Q: An aspartate sits on one of the target's helices, its negative charge facing the binder. What are the two proteins?

A: The target is a stress responsive A/B barrel domain protein from Pseudomonadota, and the binder is a nanobody. All structures here are computed, and each outcome is inferred from a model's assessment of the interface rather than measured.

Q: Numbering runs sequentially along each chain, without an antibody scheme.

The target is: MIEHCVFIRFQDDVVPEKCLQLVQAFEDLQGQMDGLVSISAGHNTPFEAKSHGFEYGFIARFTSNKALLAYQADPRHQVLGAALVAHAQGGLDGIFVFDLAHS

The starting nanobody is: QVQLQESGGGLVQAGGSLRLSCAVSGITLSERSMYWYRQAPGKQRELVAIIFRDGSLYYADSAKGRFTISRDNTKNTVYLQMDNLKPEDTAVYYCNAYYDQENYWGQGTQVTVSS

Co-folded model of the target and the binder:
Amino acid sequence: MIEHCVFIRFQDDVVPEKCLQLVQAFEDLQGQMDGLVSISAGHNTPFEAKSHGFEYGFIARFTSNKALLAYQADPRHQVLGAALVAHAQGGLDGIFVFDLAHS
Amino acid sequence: QVQLQESGGGLVQAGGSLRLSCAVSGITLSERSMYWYRQAPGKQRELVAIIFRDGSLYYADSAKGRFTISRDNTKNTVYLQMDNLKPEDTAVYYCNAYYDQENYWGQGTQVTVSS
């Protein structure tokens, strides 16, 4: 299993409703790709104030590395990814990715 | 209860145009990504276009430059404008949404393009 964690530091002028729409659009890929188990999108609950500005994101769960690679190459994902980059503070610098492999 | 209803199909000559509609009830259109699929006889259902909830658009290679997906949130309706139609566009067209861990499909609308 792979937990594909993606968190975004959005530009200051992107309003919270738009930030949420941008990450929640990824949830709409559920049921559309083999090996994609689930996507959960949302915002940080800042109890510890340690998010470093990454206040929105999603976690996508995959059955295998092959499924994750197919997702990353999928044109539907690429459309949504480009929208994240366009609204992220500093483009790619405002996008944090962590891929957690576990049994 | 989520319901999707396609309309606007019909018979058209090659080079012609059709506009398909998908009336949506049970969910708010502005909060969901919406998909158009098609299925020709004896073939697998294939993706045609998506309008994502953030406003981003996707088109399959077969649709690029000829088809336009759009929505009207006040009517809770999704559209597929199909221009320069070809006989190979002949299929049943379906709208689709994924909501609450379920896929919802309309009943489909037949598009027939004669040469």

How do they meet?

A: That aspartate, the target's D28, is engaged by the binder's S33 and Y35 in CDR1 and R53 in CDR2. The binder's F52 lies against the target's L29, V79 and L80. Each trial is compared with the reference, the best design so far, initially this one.

Q: If R53H+Y98E goes into the binder, is the predicted complex more or less stable?

A: Much less stable. R53 forms salt bridges with the target's E27 and D28, while Y98 in CDR3 rests against the target's Q30 and G31. The variant has no reliable placement. Replacing a positive charge with mostly neutral histidine and adding a negative one plausibly suits this acidic patch poorly.

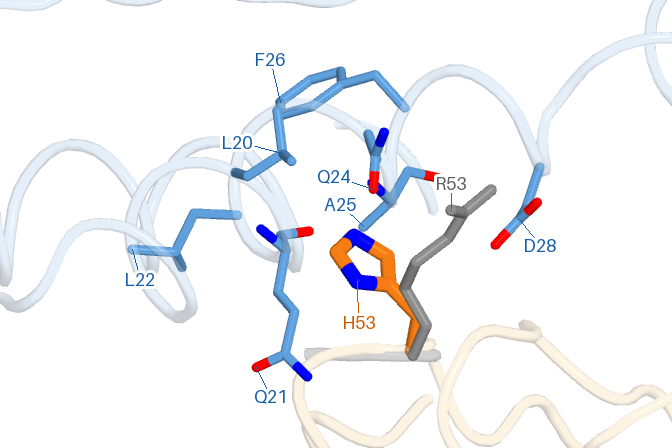
R53H is overlaid on the earlier pose near the target's Q24, A25 and D28, with the old side chain gray, the new one orange and target residues blue. Throughout, dashed lines are the polar contacts of just the one model drawn; some don't hold up in repeat predictions, and the text doesn't count them.

Q: How is predicted binding affected by Y35K+N96L+N103S?

A: Very negatively. Y35 hydrogen-bonds to the backbone of the target's D28, and both CDR3 asparagines hydrogen-bond to the target's Q32. The model cannot place the variant with confidence. Leucine has no polar group and serine is short, so the bonding around Q32 may suffer.

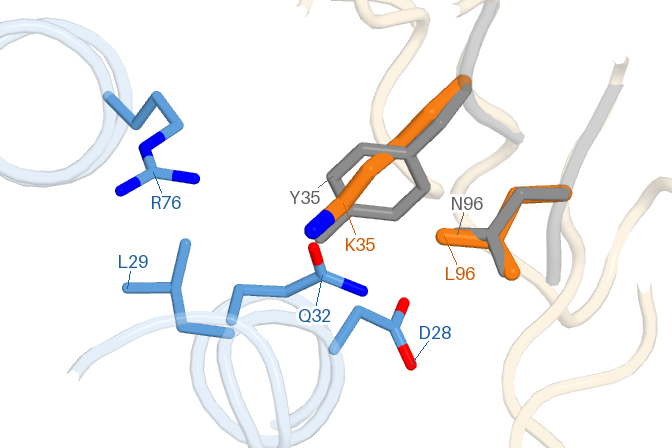
Y35K and N96L are overlaid on the earlier pose beside the target's D28 and Q32.

Q: Is R53K+S56L+Y98F expected to hurt the binder's grip?

A: Yes, severely, and no dependable pose emerges. Lysine keeps R53's charge but offers fewer hydrogen-bonding options. S56 in CDR2 only grazes the target's V79, L80 and A83, so leucine adds bulk at the edge, while phenylalanine removes Y98's hydroxyl. Their effects cannot be separated.

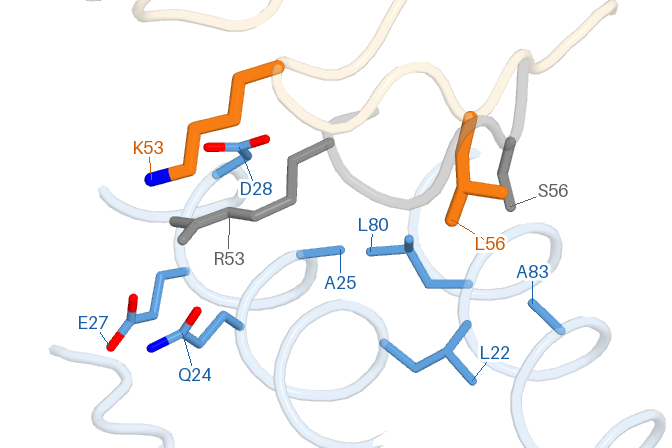
R53K and S56L are shown with the target's E27, D28, L80 and A83.

Q: With S33A+F52S, is the modelled complex more or less stable?

A: Much more stable, and this becomes the reference. A33 still touches the target's D28 but loses serine's hydrogen bonds. S52 gives up phenylalanine's hydrophobic contacts and merely brushes D28.

The binder also shifts. Its I50 now meets the target's V79 and L80, and its Y58 covers L22, A25, L80 and A83. Its Y35 hydrogen-bonds to the target's Q32, a bond the binder's Y37 loses, and leans on R76. Removing the bulky ring may allow this seating, though neither substitution is tested alone.

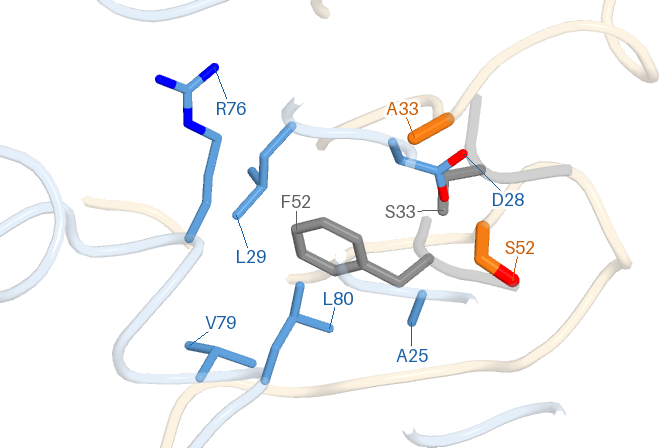
F52S and S33A are shown near the target's D28, L29, V79 and L80.

Q: What does Y35N+Y59Q do to predicted binding?

A: It weakens it greatly, leaving the pose uncertain. Asparagine is probably too short to span the target's Q32 and R76 as Y35 does. Y59 in CDR2 makes only glancing contact with the target's V79, so position 35 is the likelier cause.

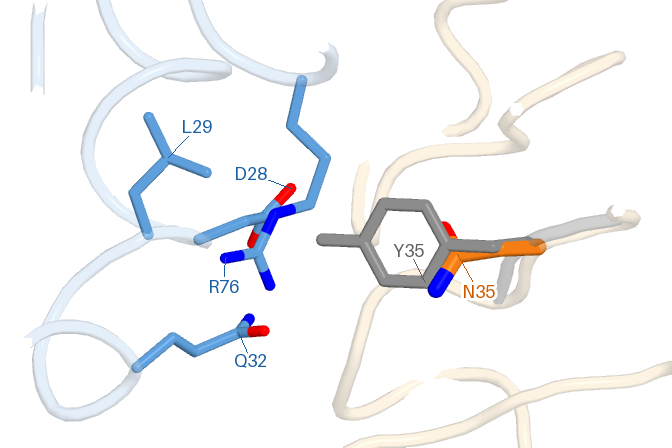
Y35N is overlaid on the earlier pose near the target's Q32 and R76.

Q: Would I50V+Y58F loosen the modelled grip?

A: Yes, by a lot. The binder's V50 touches the target's R76 instead of V79 and L80, and F58 leaves the L22, A25, L80 and A83 patch for P75. Each substitution removes just one small group, yet both side chains lose their hydrophobic partners.

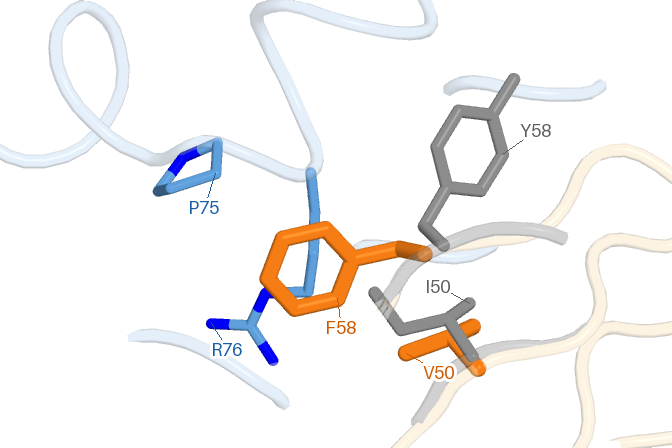
Y58F and I50V are shown by the target's P75 and R76, with the old binder overlaid on the new pose.

Q: Does Y35V+I50L make the predicted complex more or less stable?

A: Far less stable, with no trustworthy arrangement. Valine cannot supply Y35's hydrogen bond to the target's Q32. Leucine keeps I50's size but branches differently, which might alter the fit against the target's V79 and L80.

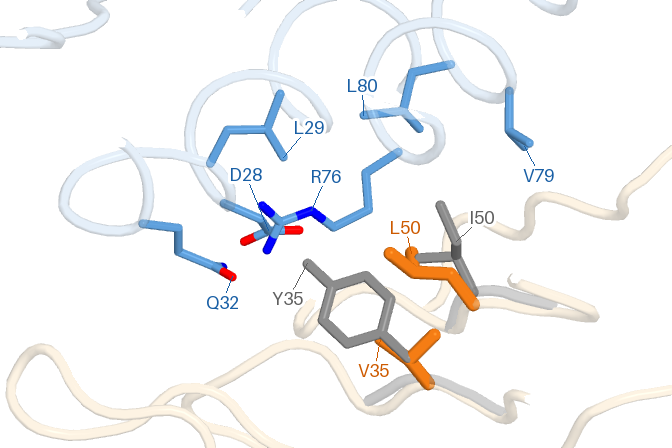
I50L and Y35V are overlaid on the earlier pose near the target's Q32, R76, V79 and L80.

Q: How does computed binding respond to D54V+Y58W?

A: Very badly. In CDR2, D54 only skims the target's Q21, whereas V54 contacts Q21 and L22. But W58 abandons tyrosine's patch for the target's P75 and V79. The binder shifts, and its Y35 loses the bond to Q32. Tryptophan may be too large for the patch.

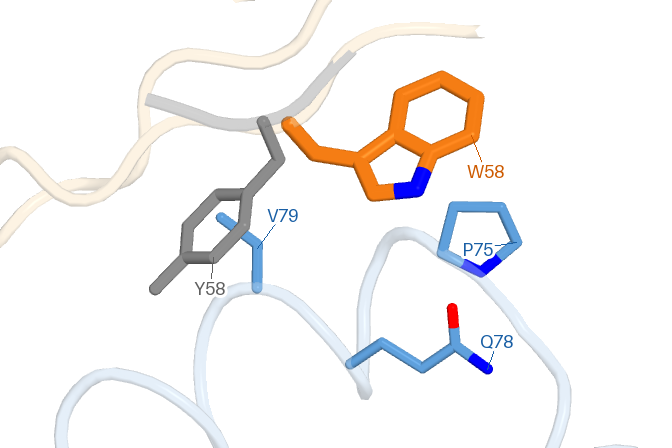
Y58W is shown by the target's P75 and V79, with the old binder overlaid on the new pose.

Q: Should A33Y+Y35H hurt the predicted grip?

A: Yes, heavily, and the model finds no convincing pose. A33 fits against the target's D28, where tyrosine may crowd the interface. Histidine is aromatic and polar, but lacks Y35's reach toward the target's Q32.

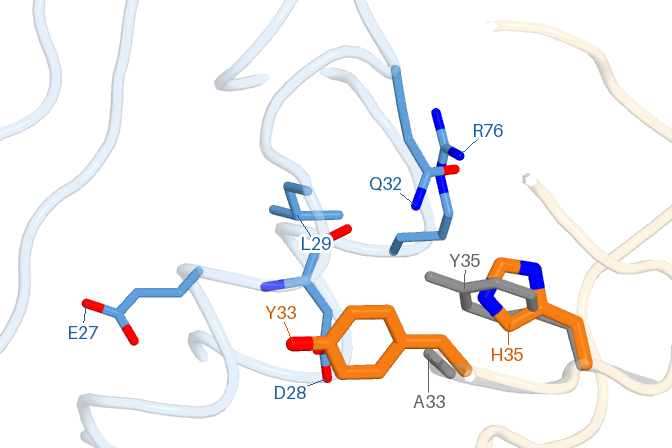
A33Y and Y35H are overlaid on the earlier pose beside the target's D28 and Q32.

Q: If the binder takes D54S+Y58F, is the computed complex more or less stable?

A: More stable, and it becomes the reference. S54 grazes the target's Q21 as aspartate does, and F58 keeps tyrosine's contacts with L22, A25, L80 and A83, so contacts alone don't explain the gain. Shedding a hydroxyl on a nonpolar patch could help, as could removing charge. Since Y58F works here, I50V looks the likelier problem in their earlier pairing.

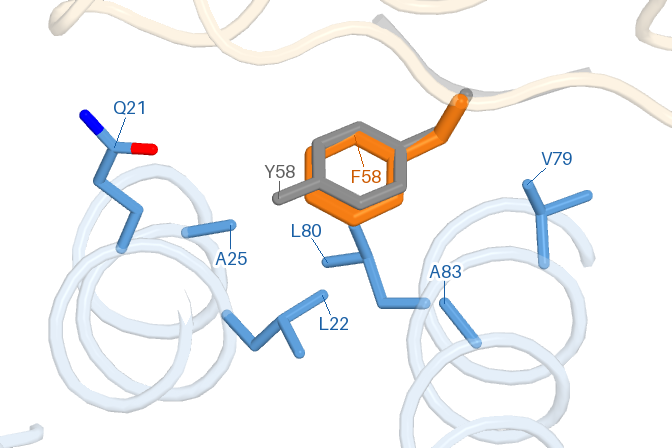
Y58F is shown against the target's L22, A25, L80 and A83.

Q: How is predicted binding affected by A33N+S52R+S56L?

A: Very negatively, with no settled placement. The binder's A33 and S52 sit near the target's D28, and S56 is near Q21. All three grow larger. Arginine could in principle pair with D28, but crowding may outweigh that attraction.

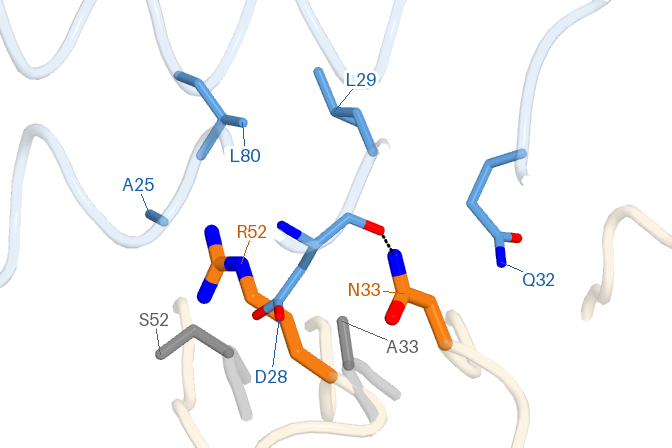
S52R and A33N are shown near the target's A25, D28 and L29.

Q: Is A33S+I50L+F58A expected to weaken the grip?

A: Yes, it weakens it. S33 regains hydrogen bonds to the target's D28, L50 keeps isoleucine's contacts with V79 and L80, and the binder's S54 gains bonds to Q21. However, A58 touches only the target's V79 and L80, losing L22, A25 and A83. The extra hydrogen bonds apparently fail to repay the lost hydrophobic coverage.

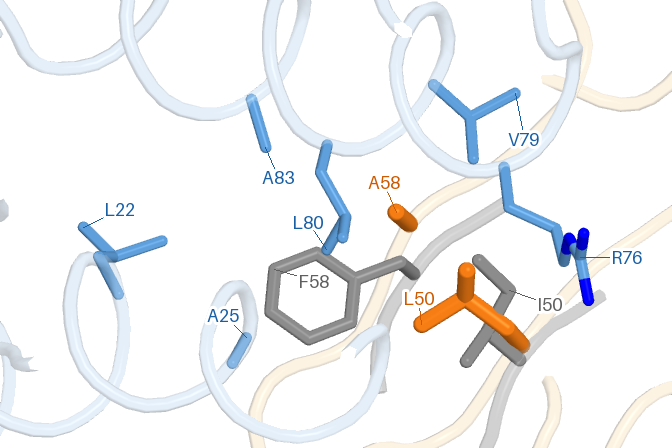
F58A and I50L are shown with the target's L22, A25, V79, L80 and A83.

Q: With S56A+L57T+N103E, is the modelled complex more or less stable?

A: More stable, making this the reference. A56 settles against the target's Q21, which serine only brushes. Binder positions 57 and 103 make no lasting target contact before or after. Elsewhere, the binder's Y98 leaves the target's G31 to lie against R76 and hydrogen-bond with it, and Y35 adds contact with Q32. The gain may be partly indirect, and belongs to the trio together.

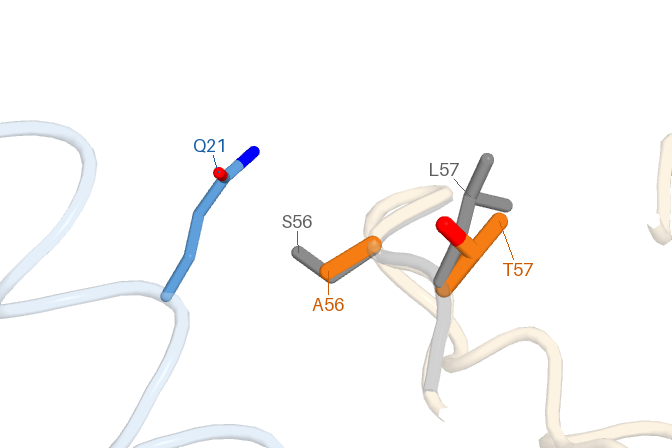
S56A and L57T are shown near the target's Q21.

Q: What does F58E+Y98S do to computed binding?

A: It weakens it sharply. E58 gains a salt bridge to the target's K18 and still touches A83, but loses L22, A25 and L80. S98 keeps a hydrogen bond to the target's R76 without the ring's packing there. A salt bridge seems a poor exchange for these broad contacts.

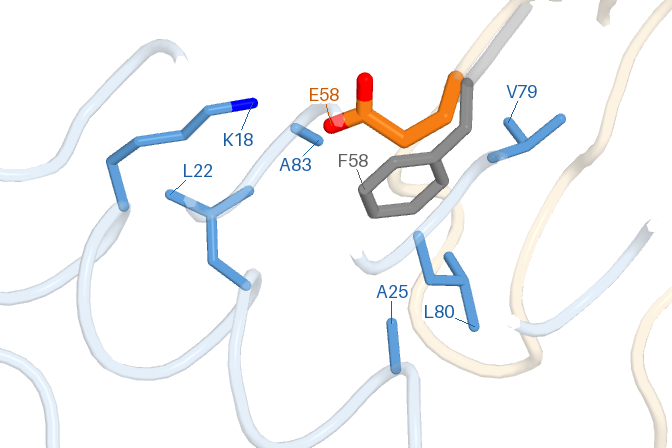
F58E is shown with the target's K18, L22, A25, L80 and A83.

Q: Would S52N+A56D hurt the predicted grip?

A: Yes, it would weaken it. D56 adds a hydrogen bond to the target's Q21, but N52 only skims A25 and D28, whereas serine sits snugly against A25. The binder's F58 also loses the target's L22. The larger side chains may hold CDR2 slightly away from the helix.

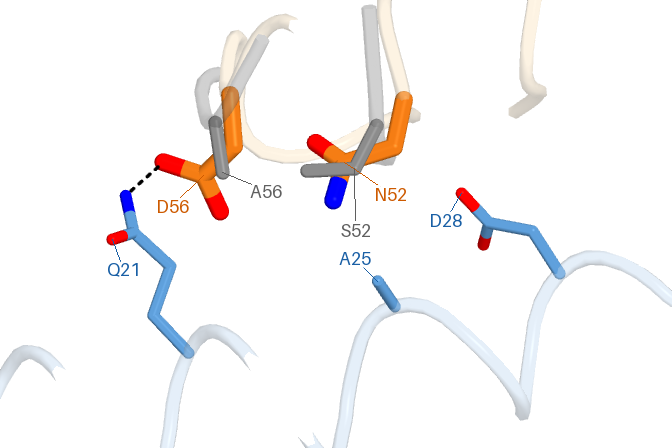
S52N and A56D are shown beside the target's Q21, A25 and D28.

Q: Does A33F+S54T+F58L leave the predicted complex more or less stable?

A: Much less stable, and its geometry is unresolved. F33 brings a ring into alanine's spot by the target's D28, T54 adds a methyl near Q21, and L58 replaces the flat ring covering L22, A25, L80 and A83. Crowding and lost coverage are both plausible.

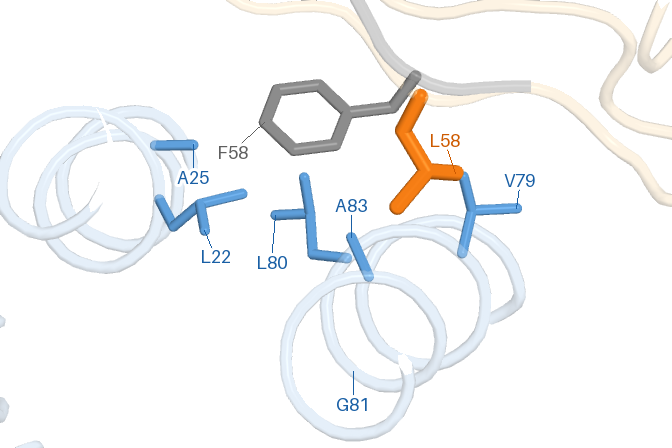
F58L is overlaid on the earlier pose by the target's L22, A25, L80 and A83.

Q: How is modelled binding affected by A33G+S52Q+R53N?

A: Very negatively. G33 loses alanine's contact with the target's D28, and N53 hardly reaches it, giving up arginine's salt bridge and backbone hydrogen bond. Q52 gains a bond to the backbone of the target's A25, but the binder's F58 loses L22. Weaker anchoring at D28 probably contributes.

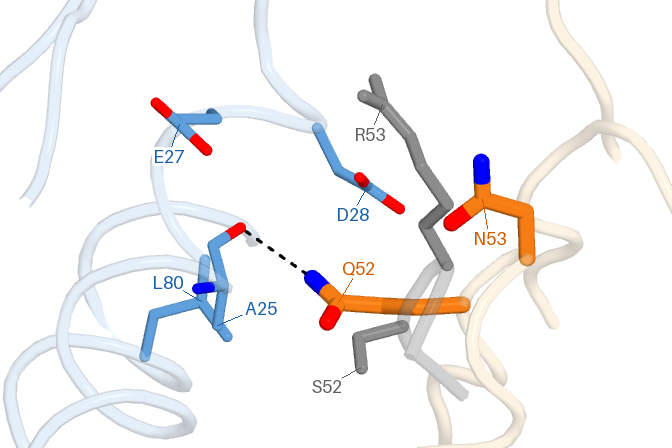
S52Q and R53N are shown near the target's A25 and D28.

Q: Is Y35M+F58L expected to hurt the grip?

A: Yes, greatly, and no credible pose results. Methionine lacks the hydroxyl that Y35 offers the target's Q32, and leucine probably covers less of the L22, A25, L80 and A83 patch than phenylalanine.

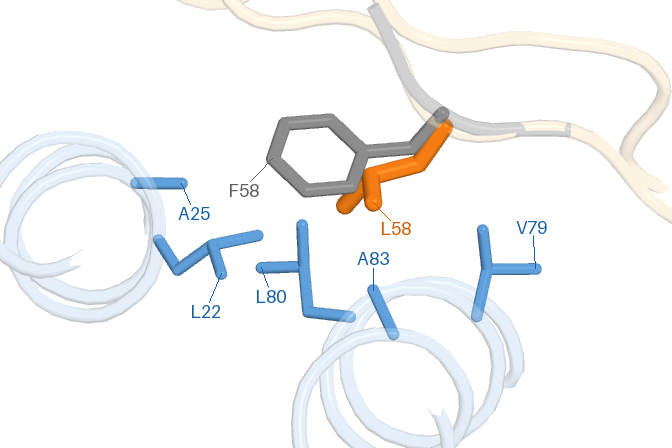
F58L is overlaid on the earlier pose near the target's L22, V79, L80 and A83.

Q: Which design is best overall?

A: The one carrying S33A+F52S+D54S+S56A+L57T+Y58F+N103E. Its interface is confidently modelled, and its predicted binding is far better than the start's.

Its sequence is: QVQLQESGGGLVQAGGSLRLSCAVSGITLSERAMYWYRQAPGKQRELVAIISRSGATFYADSAKGRFTISRDNTKNTVYLQMDNLKPEDTAVYYCNAYYDQEEYWGQGTQVTVSS

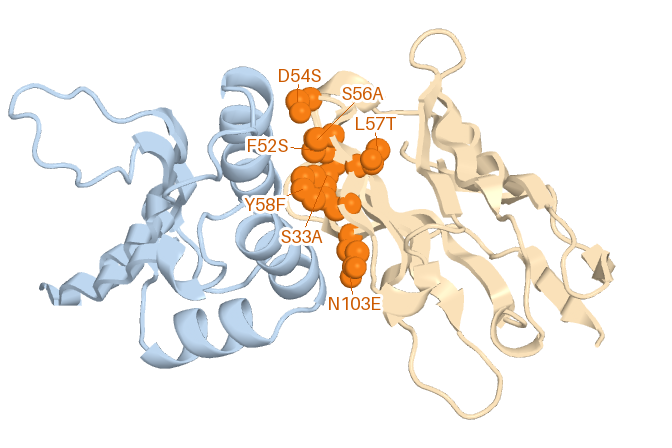
The final complex shows the target in pale blue and the binder in pale orange, with side chains that differ from the start as orange spheres.

Q: What does this target want from a binder?

A: The predictions favor hydrophobic coverage of its helices: binder F58 over the target's L22, A25, L80 and A83, I50 against V79 and L80, and framework L47 against P75, R76 and V79. They favor polar anchors alongside, with binder R53 pairing with the target's D28, and Y35 and Y98 engaging Q32 and R76. Small residues suit binder positions 33, 52, 54 and 56, along the helix bearing the target's Q21, A25 and D28.

They disfavor added bulk at 33, 52 and 56, replacing Y35 or R53, and trading the ring at 58 for a smaller, larger or charged side chain. Extra hydrogen bonds or salt bridges do not compensate here when hydrophobic contact is lost. Because every trial combines substitutions, each single-position preference remains an inference.